Mutating a minibinder against the Wallemia COX assembly mitochondrial protein

Target, COX assembly mitochondrial protein from Wallemia: MRILSRREDEEIVKQHKQLGLQHCHHLVQQFAECTTNRTISVLWACRKPHKELNSCLAQFNSEEALDAAKEEYLKKRDF

Starting binder: SIMAFLKEQLDFLRANPPLNVEVAEYLIEKSGGKVKAFYEEQIRRKAEGLQKFEAFVQEAEAQGVDQ

This is the structural model for those sequences.
């Protein structure tokens, strides 16, 4: 049976988000540097780095990417 | 109005923290912990800045600031 427990689902999502941050590492650094010592000004000063980072992360945070990660996990668990 | 704009910006910052915990933890891990104090301080400063902005908006509303 191909059903994930709540714990398995949460762990897969967590691990996949970390893979996305690793893949997009330079954009994460660029965004973090832009936000340094900023609070409100981030709204306009860091819009471009923010959009670029979110675009990169979307490859890993999409429903399709998460479903593929879950399916691969189920193959290993049930095989 | 100025007050509507300020409230809109406050709501956006509450929903979209500029340096969230996941990003900070990732950067700390990649540095081998070398920048932990730096990013923990950045998170504190951003939380403090948000609180000060909230207080500023509340004070402006109480005094009837117009444009």

All structures and binding outcomes here are computational predictions, and none comes from an assay.

1. Is the predicted effect of the binder mutations Asn20Phe + Lys46Asn on affinity positive, negative, or null? Positive. The starting binder has no reliable placement on the target, whereas this variant docks with Phe20 against target Phe31 and Thr35. Asn46 only grazes target Thr35 and Arg38. Burial of the new aromatic ring is a plausible cause, though the two mutations are not separated here. This variant becomes the parent sequence.

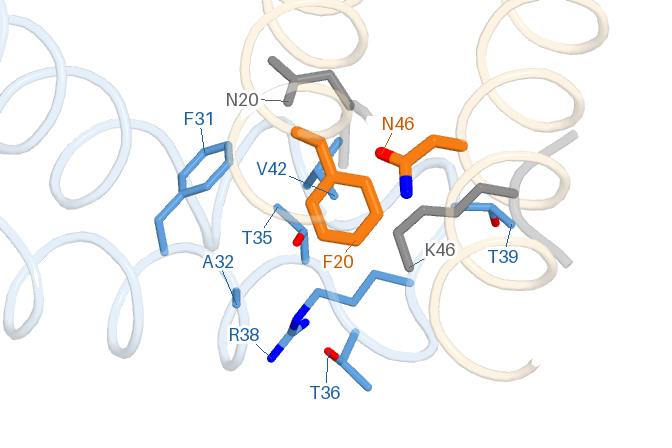
Asn20Phe + Lys46Asn near target Phe31, Thr35 and Arg38, with old side chains gray, new ones orange and target residues blue. Each close-up shows one of several predicted models, with close polar atoms joined by dashes; some don't hold up in repeat predictions, and the text doesn't count them.

2. Is it correct to say that Phe12Leu + Phe53Asp outperforms the parent sequence in predicted binding? Incorrect; it does far worse and has no dependable docked position. In the parent, Phe12 lies against target Val42, Leu43, Arg47 and His50, and Phe53 against target Ile40. Leucine offers less surface and aspartate puts a charge beside a hydrophobic residue, so either could be responsible.

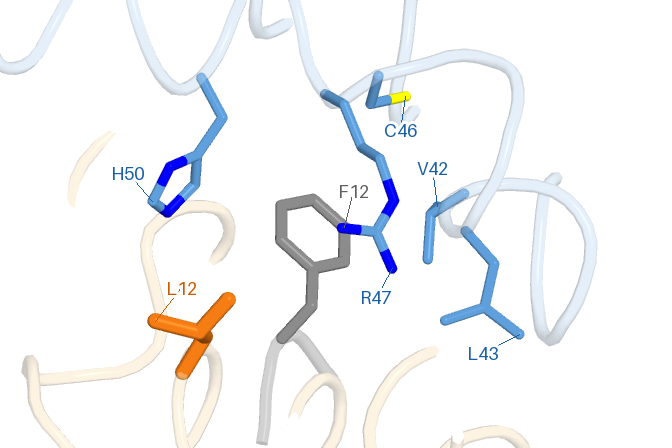
Phe12Leu, overlaid on the parent's pose, with target Val42, Leu43, Arg47 and His50.

3. Is predicted binding preserved, improved, or reduced following Lys30Pro + Lys36Glu? Greatly reduced, with no well-defined complex. Neither lysine touches the target consistently, so lost contacts do not explain the result. Proline may disrupt the binder's first helix, and the charge reversal in its second may also matter.

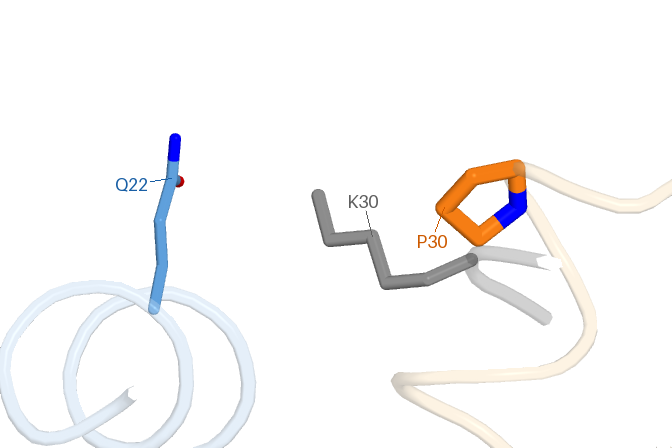
Lys30Pro beside target Gln22.

4. Is the modelled effect of Phe12Ser + Tyr26Gln on affinity positive, negative, or null? Strongly negative, and the binder's placement becomes uncertain. Besides Phe12, the variant gives up Tyr26, which rests on target Leu21, Gln22, His25 and Val28 and hydrogen-bonds to that histidine. Smaller polar side chains probably cannot cover the surfaces these rings occupy.

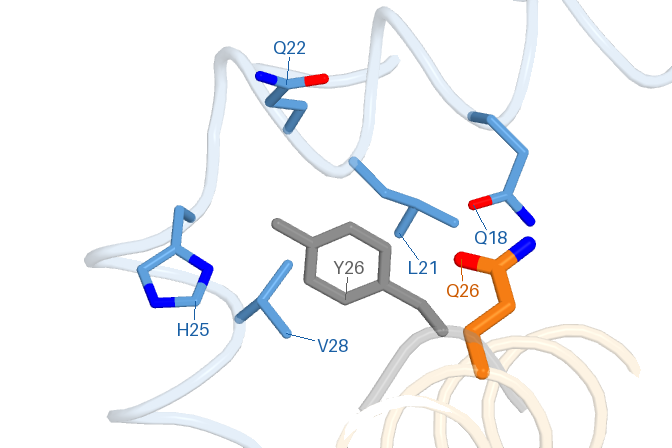
Tyr26Gln, overlaid on the parent's pose, with target Leu21, Gln22, His25 and Val28.

5. Is Asn16Asp expected to outperform the parent sequence in binding? No; it underperforms. Asn16 touches target Phe31 and His50, while Asp16 hydrogen-bonds to the histidine but leaves the phenylalanine. Binder Glu22 gains a salt bridge to target Lys17, but binder Glu8, Gln9 and Gln42 lose links to target Arg47, Leu43 and Asn37, respectively. A charge may be costly to bury in this partly nonpolar site.

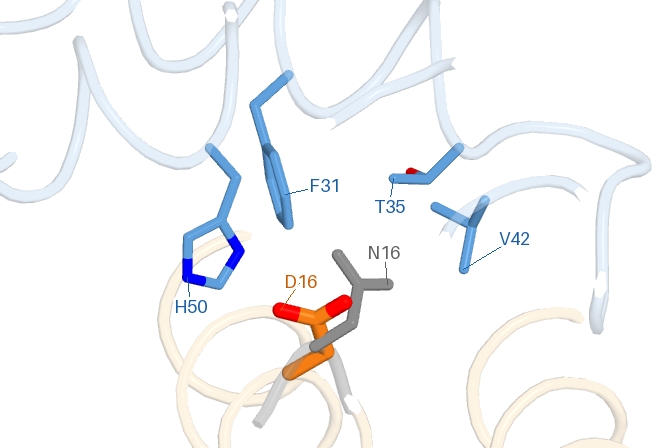
Asn16Asp with target Phe31, Thr35, Val42 and His50.

6. Is computed binding preserved, improved, or reduced following Phe20Tyr + Leu27Ile? Sharply reduced, leaving no credible docking. The parent sets Phe20 on target Phe31 and Thr35, and Leu27 on target Val28. Both mutations look conservative, but tyrosine may bury an unpartnered hydroxyl, and isoleucine, which branches near the backbone, may fit the helix less well.

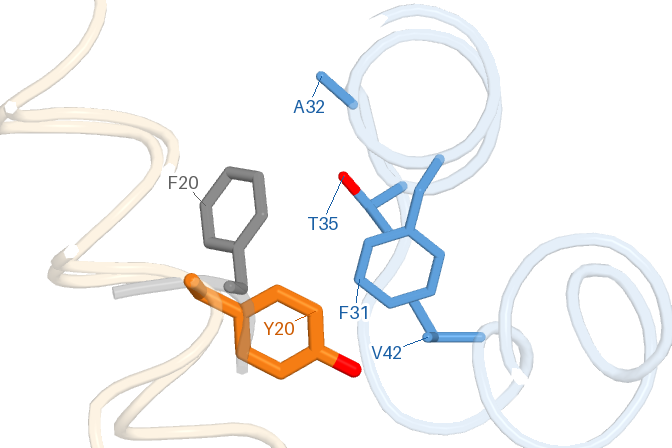
Phe20Tyr with target Phe31, Ala32, Thr35 and Val42.

7. Is the predicted effect of Asn16Ser + Leu19Arg on affinity positive, negative, or null? Negative. Ser16 only skims target Phe31 and His50, where asparagine sits closely. Leu19 contacts target Phe31, His50 and Leu53; arginine trades the histidine for target Leu57 and a hydrogen bond to target Asn54. Binder Glu8 also loses its salt bridge to target Arg47. The new contacts apparently fail to repay the losses.

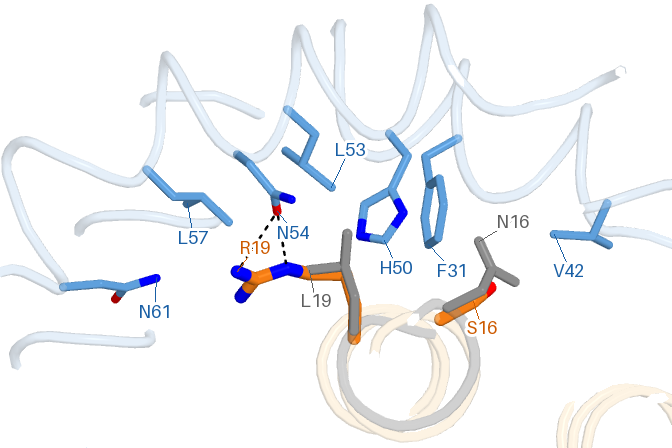
Asn16Ser + Leu19Arg with target Phe31, His50, Leu53, Asn54 and Leu57.

8. Is it correct to say that Glu22Trp + Gln42Tyr beats the parent sequence in modelled binding? Incorrect; it falls far behind and cannot be placed reliably. Glu22 lightly brushes target Lys17 and Leu21, while Gln42 touches target Thr36 and hydrogen-bonds to both the backbone and side chain of target Asn37. Tyrosine probably cannot reproduce those bonds, and either ring may crowd the interface.

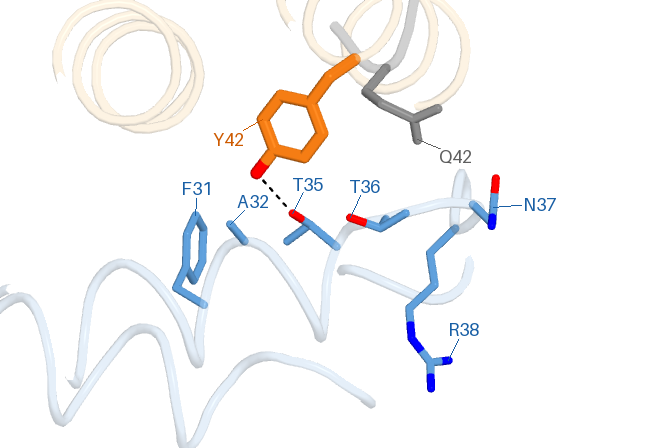
Gln42Tyr with target Thr35, Thr36, Asn37 and Arg38.

9. Is predicted binding preserved, improved, or reduced following Pro18Arg + Lys30Glu? Improved. Unlike Lys30, which has no lasting partner, Glu30 hydrogen-bonds to target His25. Binder position 18 makes no regular contact either way, though removing proline may steady the first helix. Binder Asn16 also shifts from target His50 to a hydrogen bond with target Thr35. Either mutation could supply the gain, and both enter the parent sequence.

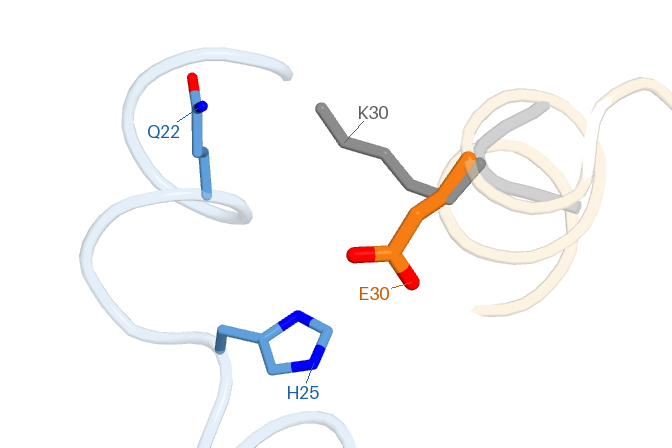
Lys30Glu with target Gln22 and His25.

10. Is the computed effect of Tyr39Val + Arg45Ser on affinity positive, negative, or null? Strongly negative, with no settled binding position. Arg45 lies against target Asn37 and hydrogen-bonds to it, a reach serine probably lacks. Tyr39 hardly meets target Ala32, but it may support the binder's own fold, so the loss cannot be assigned to one mutation.

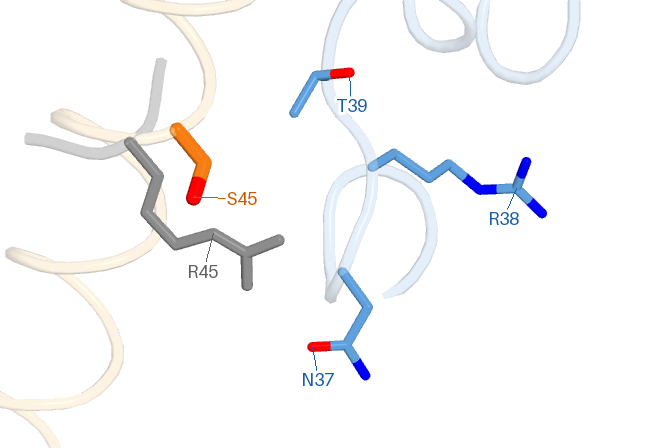
Arg45Ser with target Asn37, Arg38 and Thr39.

11. Is Asn46Lys expected to outperform the parent sequence in binding? Yes; it does better and becomes the new parent. Where asparagine makes only glancing contact, the longer lysine hydrogen-bonds to the backbone of target Thr35 and Arg38. Its amine plausibly suits the carbonyls exposed where a target helix turns into a loop. Because this restores the starting residue, it suggests that Phe20 drives the gain in the first variant.

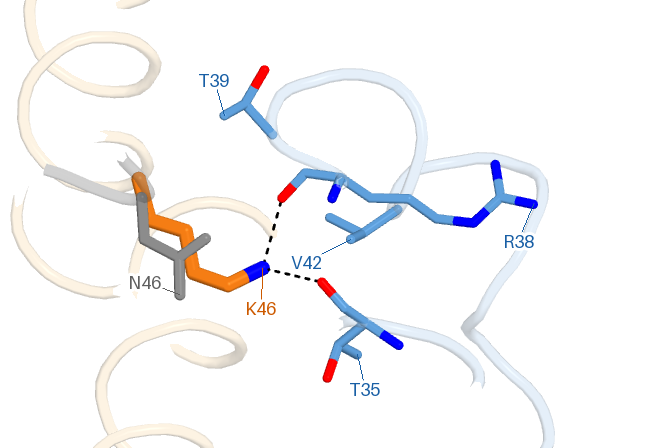
Asn46Lys with target Thr35, Arg38, Thr39 and Val42.

12. Is modelled binding preserved, improved, or reduced following Leu19Ala + Leu27Phe? Greatly reduced. Ala19 still touches target Phe31 and His50 but no longer reaches target Leu53. Phe27 keeps leucine's contact with target Val28 and adds target Gln29. A gap at binder position 19 is a likely cost, although the larger ring at 27 may also fit poorly.

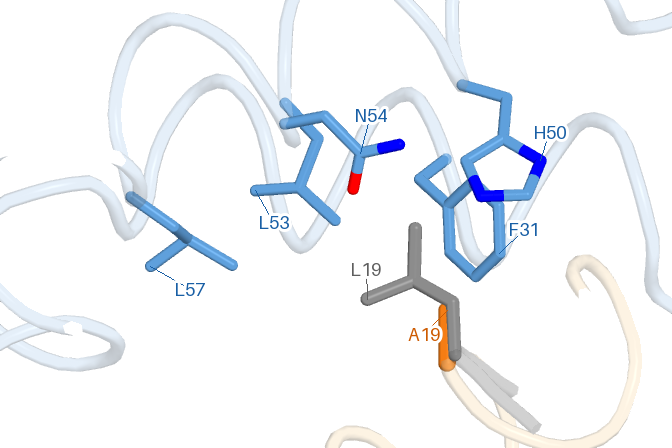
Leu19Ala with target Phe31, His50 and Leu53.

13. Is the predicted effect of Leu19Ile on affinity positive, negative, or null? Strongly negative. Isoleucine retains target Phe31 and Leu53 but exchanges target His50 for Leu57, and binder Phe20 comes away from target Thr35. New contacts from binder Gln42 and Arg45 to the target loop do not compensate. Since leucine and isoleucine are hydrophobic isomers, this site appears to select for shape.

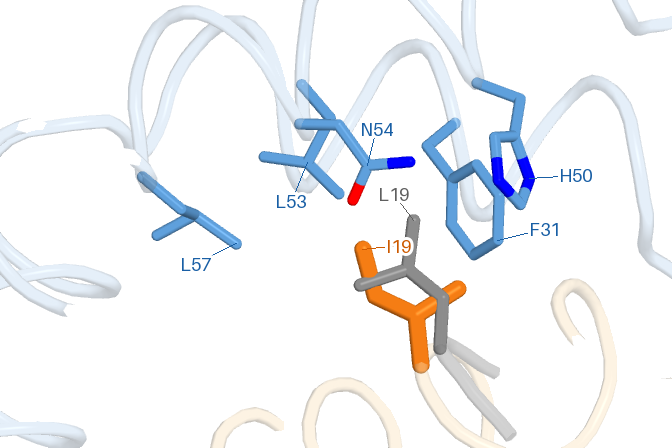
Leu19Ile with target Phe31, His50, Leu53 and Leu57.

14. Is it correct to say that Glu22Phe + Arg45His outperforms the parent sequence in computed binding? Incorrect; it does far worse, and no convincing complex emerges. In the current parent, Glu22 forms a salt bridge with target Lys17, which phenylalanine cannot make, while Arg45 only grazes target Thr39. The lost charge pair is a reasonable explanation, but it is not tested alone.

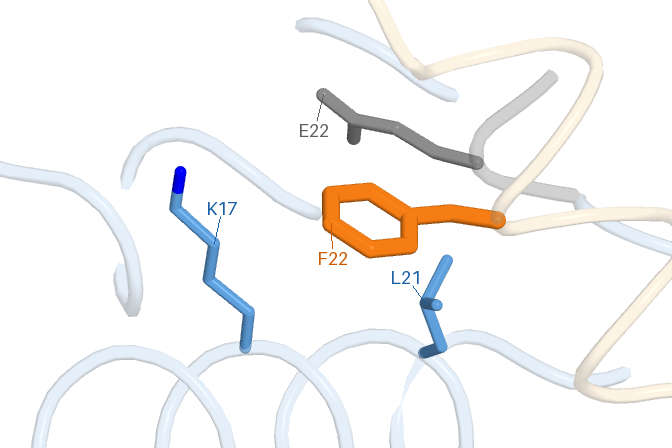
Glu22Phe with target Lys17 and Leu21.

15. Is predicted binding preserved, improved, or reduced following Lys46Tyr? Sharply reduced. Tyrosine leans on target Val42 but gives up lysine's hydrogen bonds to the backbone of target Thr35 and Arg38. Those bonds seem to be worth more than the added nonpolar contact, even with binder Arg45 regaining a hydrogen bond to target Asn37.

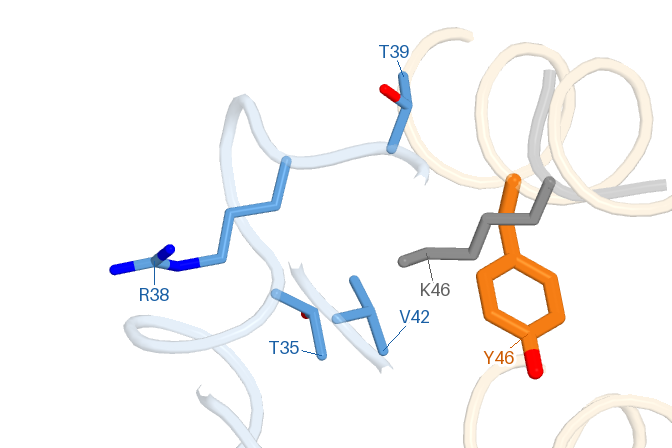
Lys46Tyr with target Thr35, Arg38 and Val42.

16. Is the modelled effect of Glu30Asn + Gly49Phe on affinity positive, negative, or null? About null, so the parent sequence stays. Glu30 only brushes target His25 in this parent, as does Asn30 in the variant. Phe49 covers target Thr39 and Ile40, which glycine scarcely reaches, but binder Leu13 loses its own contact with that isoleucine. The gain and loss may cancel.

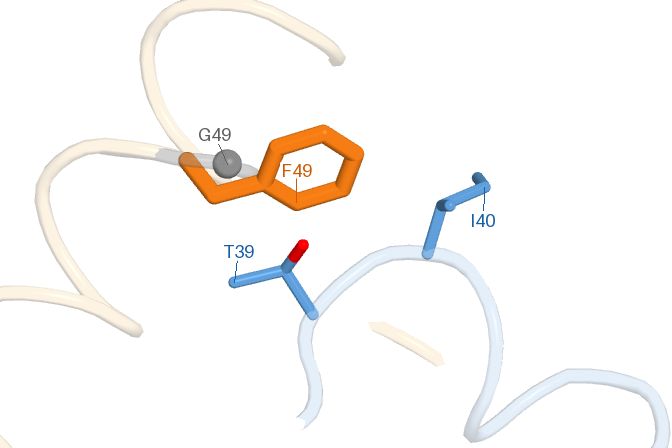
Gly49Phe with target Thr39 and Ile40.

The best design is variant 11, which differs from the start by Pro18Arg + Asn20Phe + Lys30Glu. It has a confidently modelled interface and is predicted to bind far better than the starting binder.

Final binder: SIMAFLKEQLDFLRANPRLFVEVAEYLIEESGGKVKAFYEEQIRRKAEGLQKFEAFVQEAEAQGVDQ

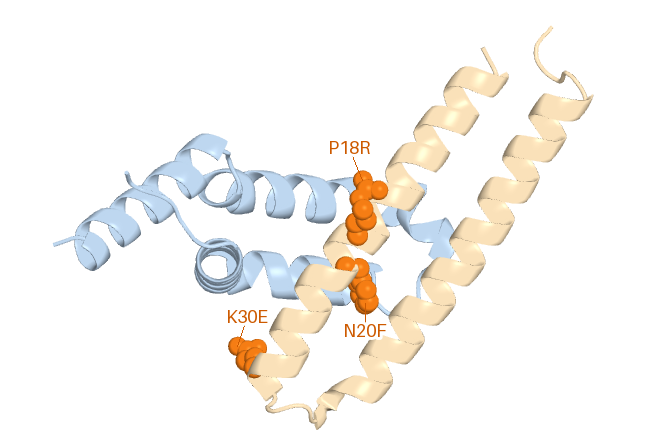
The final complex, with the target pale blue, the binder pale orange and the side chains from Pro18Arg + Asn20Phe + Lys30Glu as orange spheres.

The predictions favor a hydrophobic face on the binder's first helix. Phe12 meets target Val42, Leu43 and His50, Leu19 and Phe20 share target Phe31, and Val23, Tyr26 and Leu27 gather around target Val28. Single mutations favor leucine over isoleucine at binder position 19 and neutral asparagine over aspartate at 16, while the case for the aromatic rings rests on paired mutations.

Around this face, the favored binder pairs Glu8 with target Arg47 and Glu22 with target Lys17. Its second helix places Phe53 on target Ile40 and supplies long hydrogen-bond donors, Gln42 for target Asn37 and Lys46 for the backbone of target Thr35 and Arg38. The predictions argue against a short or aromatic residue at binder position 46. Less directly, they also argue against shrinking the binder's contacting rings, adding a hydroxyl at 20, putting bulky rings at 22 or 42, or introducing proline into the first helix.